User: The target is a peptidase A2 domain-containing protein from unclassified candidate division NC10.

Target sequence: MGTFSVAVTVAHPTEPGSTARLELLVDTGATISFVPADVLANLGIEPRWAEREFETASGAVIRRRVGVASLAVDGHETITPVVFGEPGDAKVLGAVALDSLGLVVDPIARRLIPRRFLALREFLTLR

Starting nanobody, numbered sequentially along its chain: QVQLQESGGGLVQAGGSLRLSCAASGNDVSLVRNGWYRQAPGKEREFVAAITASGITKYADSVKGRFTISRDNAKNTVYLQMNSLKPEDTAVYYCASALDEYWGQGTQVTVSS

Modelled complex:
């Protein structure tokens, strides 16, 4: 499966006004999305939990703090946990966010599509 | 492709009322944050009102008690009811959707004294 990035708008979960737009790599192997900590801080988003362990693609274990942000992708919006990423971390849109947004990967087109379109496509082809 | 179209602006006397509409296509207004902003000549765009997907509303202090944001999910439309209008409410009003990813073209509201 090819990799691709999408434009994501990040905002404070409850305060309107400020947003940040950045590219995140779509990575269904990552449970929680990784957003640079400085982006989150500039939006007034604070860590909500003690540090948690995460395993990187190389197998290294890292410890990062987690908070909550609003994310929007292609007009779809959710509130979701985000990891406060440090310099050098991947910037990724993870599985929890994708599920909450109602989006799935179209591996042929290398884009995100609404889950209902995938279900409809399967319905039409399997009958 | 999300598209937003404002309507309902115009000229009104102070103390009057207007209802702005923002018809959305390409998204579902019930699933995203929607908002209204305004920009007067020579000033920066400022927040007016927002409604979250869950229906929680927030207002700028300058309009609280006079303006009401609402939505009609069946029409995929967001509204701004503006009552007790003042000359200082004169501005171009913009709707925004999905964490301000998308913006309408704006509608002029002019309040004469």
């Amino acid at each position: 499966m090819g990799t691709f990035s999408v434009a994501v708008t990040v905002a404070h979960p409850t305060e309107p006004g400020s947003t940040a737009r950045l590219e995140l790599l779509v990575d269904t192997g990552a449970t929680i999305s990784f957003v640079p900590a400085d982006v989150l801080a500039n939006l007034g988003i604070e860590p909500r939990w003690a540090e948690r362990e995460f395993e990187t693609a190389s197998g290294a274990v890292i410890r990062r703090r987690v908070g909550v942000a609003s994310l929007a992708v292609d007009g779809h919006e959710t509130i979701t946990p985000v990891v406060f990423g440090e310099p050098g971390d991947a910037k990724v849109l993870g599985a929890v966010a994708l599920d909450s947004l109602g989006l799935v990967v179209d591996p042929i087109a290398r884009r995100l599509i609404p889950r209902r379109f995938l279900a409809l496509r399967e319905f039409l082809t399997l009958r | 492709q999300v598209q937003l179209q404002e309507s309902g602006g115009g000229l009104v006397q102070a103390g009057g009322s207007l209802r702005l509409s923002c018809a959305a296509s390409g998204n579902d207004v019930s699933l995203v944050r929607n908002g209204w902003y305004r920009q007067a000549p020579g000033k920066e765009r400022e927040f007016v009102a927002a409604i979250t997907a869950s229906g929680i509303t927030k207002y700028a202090d300058s309009v609280k008690g006079r303006f009401t944001i609402s939505r009609d999910n069946a029409k995929n439309t967001v509204y701004l009811q503006m009552n007790s209008l003042k000359p200082e409410d004169t501005a171009v009003y913009y709707c925004a959707s999905a964490l301000d990813e998308y913006w309408g073209q704006g509608t002029q509201v002019t309040v004469s004294s």

Reply: All structures and binding effects here are model predictions, not experimental findings.

User: Does L99R improve predicted affinity? The binder's L99, in CDR3, rests against target A11, S70, L71, A72 and E77.

Reply: No, predicted affinity drops sharply. The variant has no reliable pose. A long, charged arginine probably suits this largely nonpolar strand surface poorly, so L99 stays.

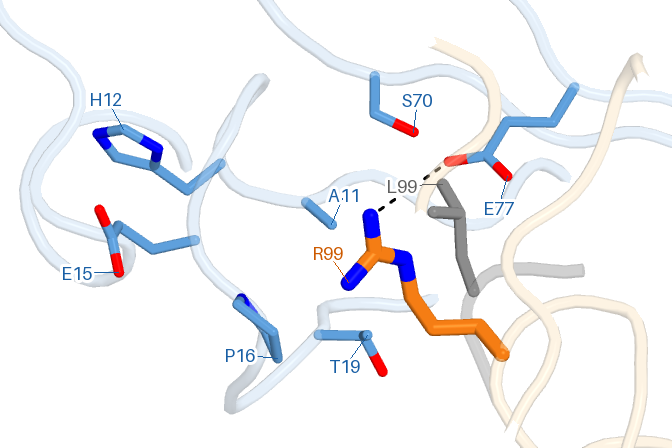
L99R near target A11, S70 and E77, with the old side chain gray, the new one orange and target residues blue. Here and below, any dashes link polar atoms that lie close in one sampled model; the text goes by what most predictions agree on, which may be fewer bonds.

User: Claim: R33K+D100A is a better predicted binder than the starting design. In CDR1, R33 hydrogen-bonds to the backbone of target H12 and P13, and through its own backbone to E77. In CDR3, D100 only grazes target G17 and T19. Agree or disagree?

Reply: Disagree; it is predicted to bind far worse, and its placement is uncertain. Lysine keeps the charge but may not reproduce arginine's spread of hydrogen bonds, though D100A could also contribute.

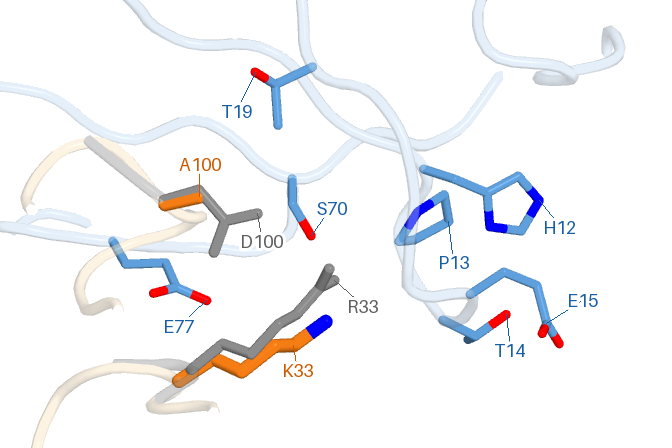
R33K+D100A with target H12, P13, T19 and E77.

User: What happens to predicted binding with D100Q alone, at that marginal contact with target G17 and T19?

Reply: It improves in the model. Q100 hydrogen-bonds to the target's G17 backbone, and binder R33 gains a hydrogen bond to target S70. The longer, neutral amide probably reaches the loop more easily. D100Q is carried forward.

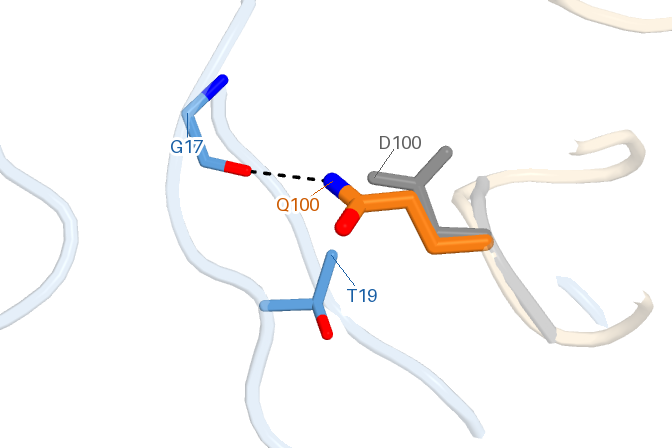
D100Q beside target G17 and T19.

User: Would you expect T52F+S54D to destabilise the complex? Neither CDR2 residue has a steady contact with the target.

Reply: No, the complex is predicted to be greatly stabilised, and both substitutions are kept. F52 lies against target T14, E15 and P16, while D54 makes no lasting contact. Binder K58 adds a hydrogen bond to the target's T14 backbone, and binder L99 now reaches target T9. An aromatic ring covering the loop is the plausible cause, but this step does not isolate it.

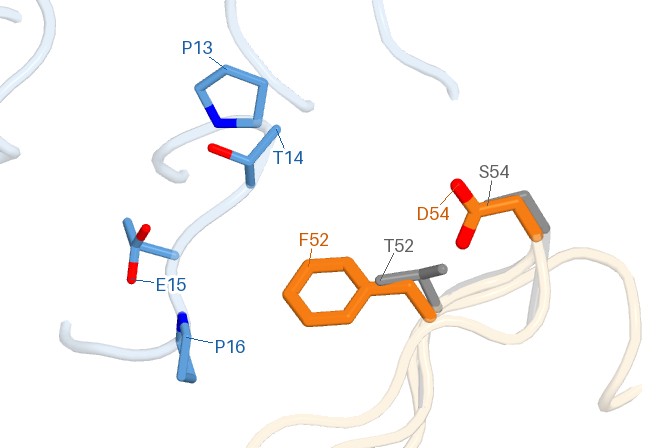
T52F+S54D by the target loop from P13 to P16.

User: Is affinity predicted to improve with E101I? This CDR3 glutamate touches target T9 and A72, hydrogen-bonds to T9 and the G75 backbone, and forms a salt bridge with R21.

Reply: No, predicted affinity drops, so the substitution is set aside. I101 still touches T9 and A72, but the hydrogen bonds and salt bridge disappear. Nonpolar contact alone seems insufficient here.

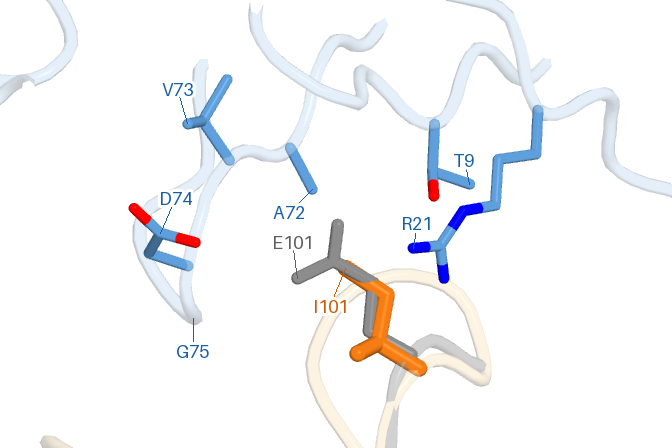
E101I among target T9, R21, A72 and G75.

User: Claim: L31G+E101Q is a better predicted binder than the best design so far. L31, in CDR1, only brushes target E77, and E101 has the contacts just described. Agree or disagree?

Reply: Agree, it is predicted to bind better, and both are carried forward. G31 still only brushes E77. Q101 gives up the salt bridge but keeps the other contacts and adds a hydrogen bond to the target's A72 backbone, perhaps because an amide can donate as well as accept. Binder N27 now engages target G75 and binder Q100 meets target T19, while binder Y102 leaves target D74. The credit cannot be divided between the two substitutions.

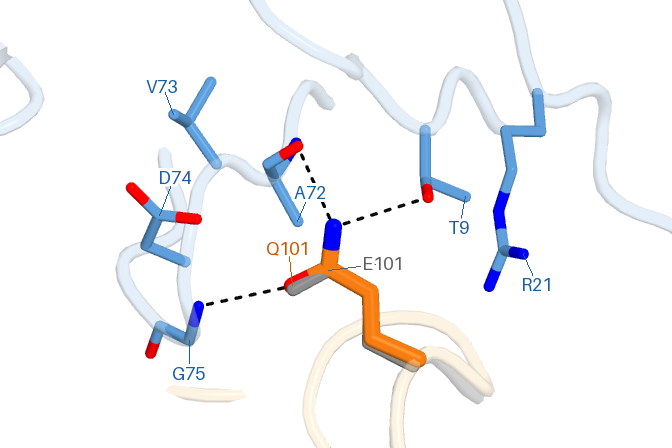
E101Q with target T9, R21, A72 and G75.

User: What happens to predicted binding if we go with A98V+Q100Y? In CDR3, A98 sits against target G75, while Q100 bonds to the G17 backbone and touches T19.

Reply: Predicted binding gets much weaker. V98 still meets G75 and Y100 still meets T19, but the G17 hydrogen bond goes, and binder N27 no longer nestles against G75. The lost bond or crowding by valine could be responsible.

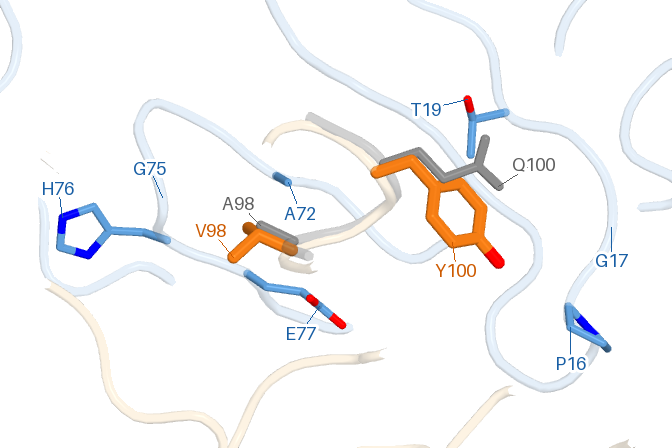
A98V+Q100Y near target G17, T19 and G75.

User: Would you expect N27D to destabilise the complex? N27, in CDR1, rests on target G75 and hydrogen-bonds to its backbone.

Reply: Yes, the complex is likely destabilised. D27 has no persistent contact with the target. A negative charge may be unwelcome near target D74 and the loop's backbone carbonyls.

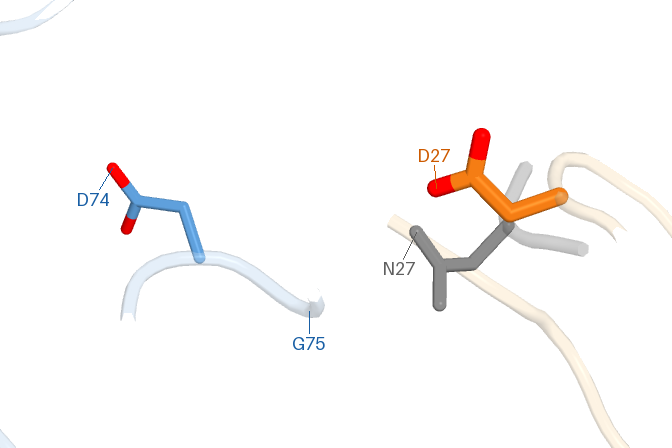
N27D near target D74 and G75.

User: Does G31L+L99Y raise predicted affinity? G31 hardly meets target E77, whereas L99 contacts T9, A11, S70, L71, A72 and E77.

Reply: No, predicted affinity falls steeply, and the model cannot place the binder with confidence. Earlier designs docked with L31, so tyrosine is the likelier cause, perhaps being too large for the leucine's site.

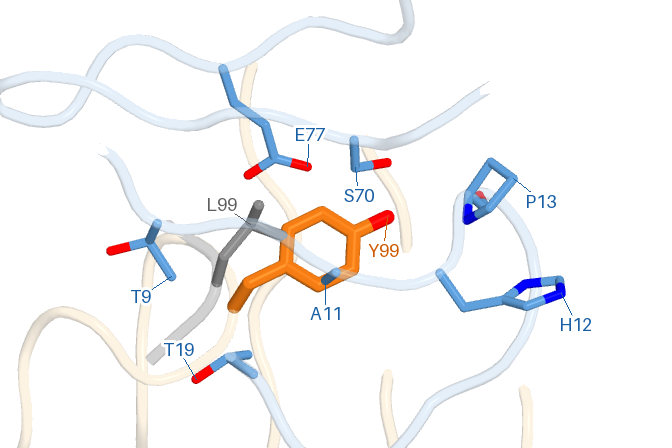
L99Y laid onto the earlier design's pose, with target T9, A11, S70 and E77.

User: Claim: V32N+Q100I beats the best design so far in predicted binding. V32, in CDR1, leans on target E77, and Q100 engages G17 and T19. Agree or disagree?

Reply: Disagree; it is predicted to bind much worse, with no dependable pose. Asparagine makes a nonpolar contact polar, and isoleucine's side chain cannot hydrogen-bond to G17. Either could matter.

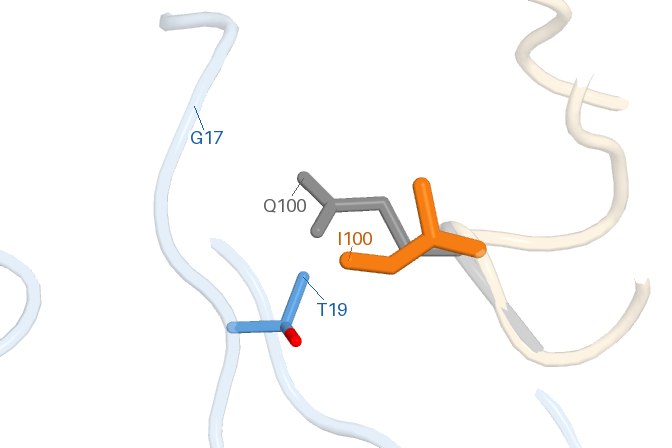
Q100I next to target G17 and T19.

User: What happens to predicted binding with N27L, which replaces the amide bonded to the target's G75 backbone?

Reply: Nothing really; it is roughly unchanged in the model, and N27 stays. L27 only skims G75, so the hydrogen bond appears dispensable. This suggests that the predicted loss with N27D owes more to the added charge than to the missing contact.

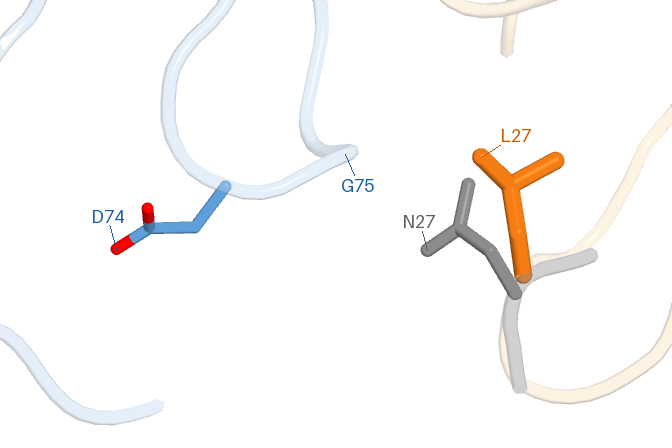
N27L near target D74 and G75.

User: Would you expect L99I+Q101F to destabilise the complex? L99 lies across the target's strands, and Q101 hydrogen-bonds to target T9 and the backbone of A72 and G75.

Reply: Yes, it is likely destabilised severely, and no trustworthy pose emerges. Phenylalanine lacks the polar group that position 101 seems to need, and isoleucine's branching close to the backbone may fit poorly at 99. Their effects cannot be separated.

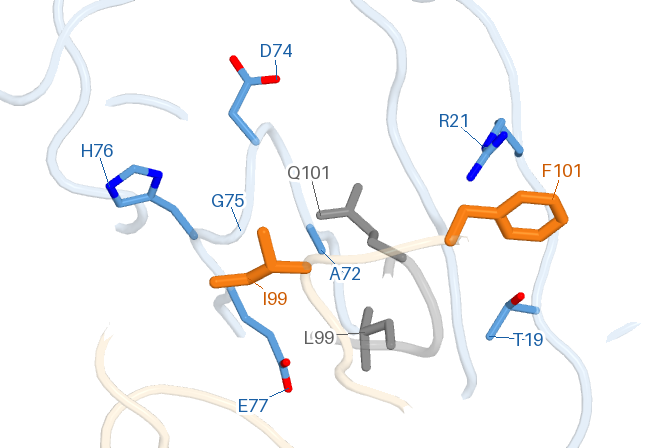
L99I+Q101F laid onto the earlier design's pose, with target T19, A72, G75 and E77.

User: Can N27T+Y102R improve predicted affinity? N27 and the CDR3 residue Y102 both touch target G75 and hydrogen-bond to its backbone.

Reply: No, predicted affinity drops a long way, and the pose is unresolved. Since position 27 tolerates leucine, losing the tyrosine ring is the stronger suspect, although threonine is not tested alone.

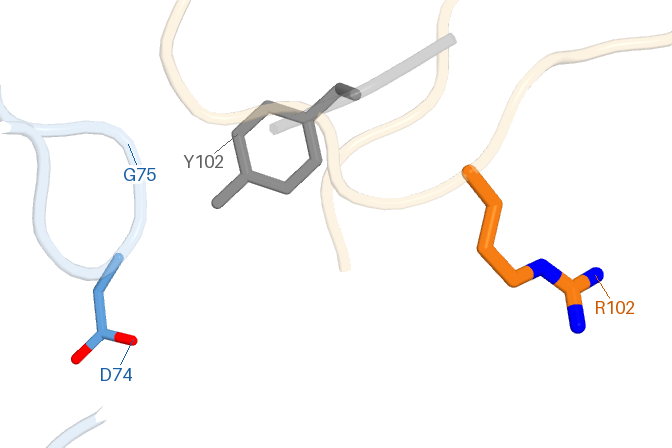
Y102R laid onto the earlier design's pose, beside target D74 and G75.

User: Claim: K58T+Q100H is a better predicted binder than the best design so far. K58, in CDR2, bonds to the target's T14 backbone, forms a salt bridge with E15 and touches P16. Q100 engages G17 and T19. Agree or disagree?

Reply: Disagree; it is predicted to bind far worse. H100 keeps the G17 hydrogen bond and touches G17 and T19, but T58 retains only P16. Binder R33 also loses its bond to the target's E15 backbone, and binder F52 its contact with E15. This points to the missing lysine loosening the hold on the loop, without clearing histidine.

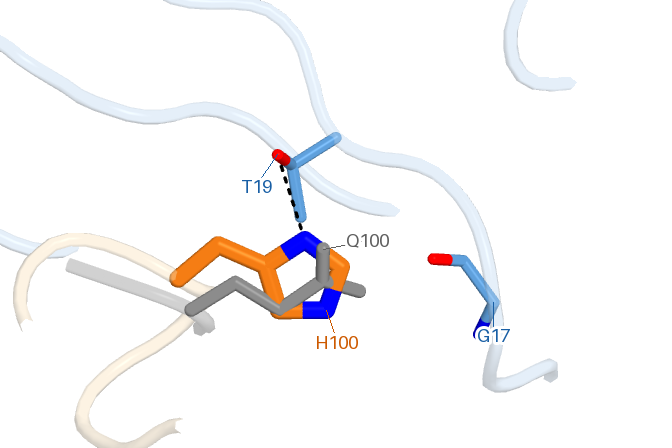
Q100H with target G17 and T19.

User: What happens to predicted binding if we go with R33Y? R33 now hydrogen-bonds to target S70 and the backbone of H12 and E15, and through its own backbone to E77.

Reply: Predicted binding gets far weaker. Y33 keeps only the E77 bond, which needs no particular side chain. Binder N27 also loses target G75, and binder L99 loses target T9. Arginine's several hydrogen-bond donors probably tie loop and strand together in a way tyrosine cannot.

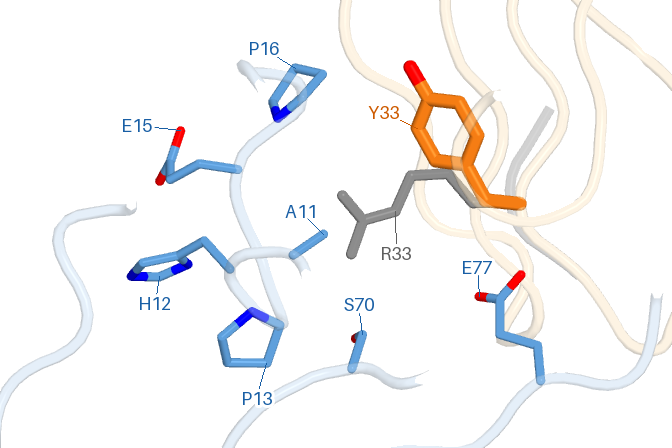
R33Y among target H12, E15, S70 and E77.

User: Would you expect R33Q+L99I to destabilise the complex? R33 links the target's loop to S70 and E77, and L99 covers the neighbouring strand surface.

Reply: Yes, it is likely destabilised a great deal. The binder shifts position: Q33 just grazes target I113, I99 has no stable contact, and binder F52 leaves target E15. Altering both central residues probably removes what locates the binder.

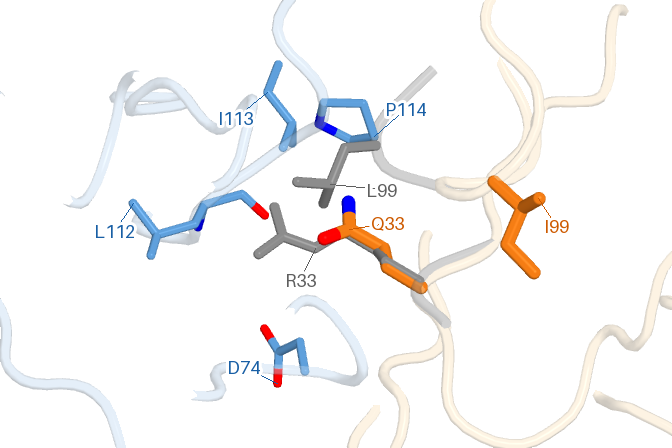
R33Q+L99I with the old binder laid onto the new pose, near target D74, L112, I113 and P114.

User: Which design is best overall, and what does this target want from a binder?

Reply: The best carries L31G+T52F+S54D+D100Q+E101Q. It has a confidently modelled interface and is predicted to bind far better than the start.

Final sequence: QVQLQESGGGLVQAGGSLRLSCAASGNDVSGVRNGWYRQAPGKEREFVAAIFADGITKYADSVKGRFTISRDNAKNTVYLQMNSLKPEDTAVYYCASALQQYWGQGTQVTVSS

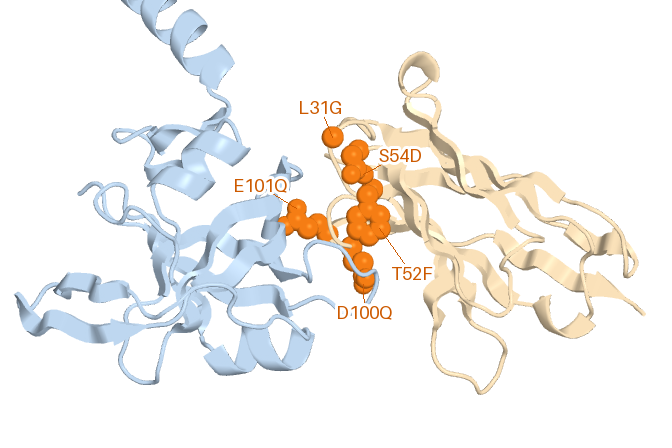
The final complex, with the target pale blue, the binder pale orange and side chains that differ from the start as orange spheres.

The predictions favor two central binder residues: leucine at 99 on the target's strands, and arginine at 33 bonding to the loop backbone and S70. Around the target's T14 to P16 loop, they favor aromatic F52 alongside framework F47, with positively charged K58 pairing with E15. Glutamines suit 100 and 101, where they bond to exposed target backbone, and the R21 salt bridge appears unnecessary. V32, A98 and Y102 are worth keeping, though each is changed only within a pair.

The predictions argue against charge or extra bulk at 99, replacing R33, a purely nonpolar side chain at 101, and a negative charge at 27, where neutral asparagine and leucine fare about equally.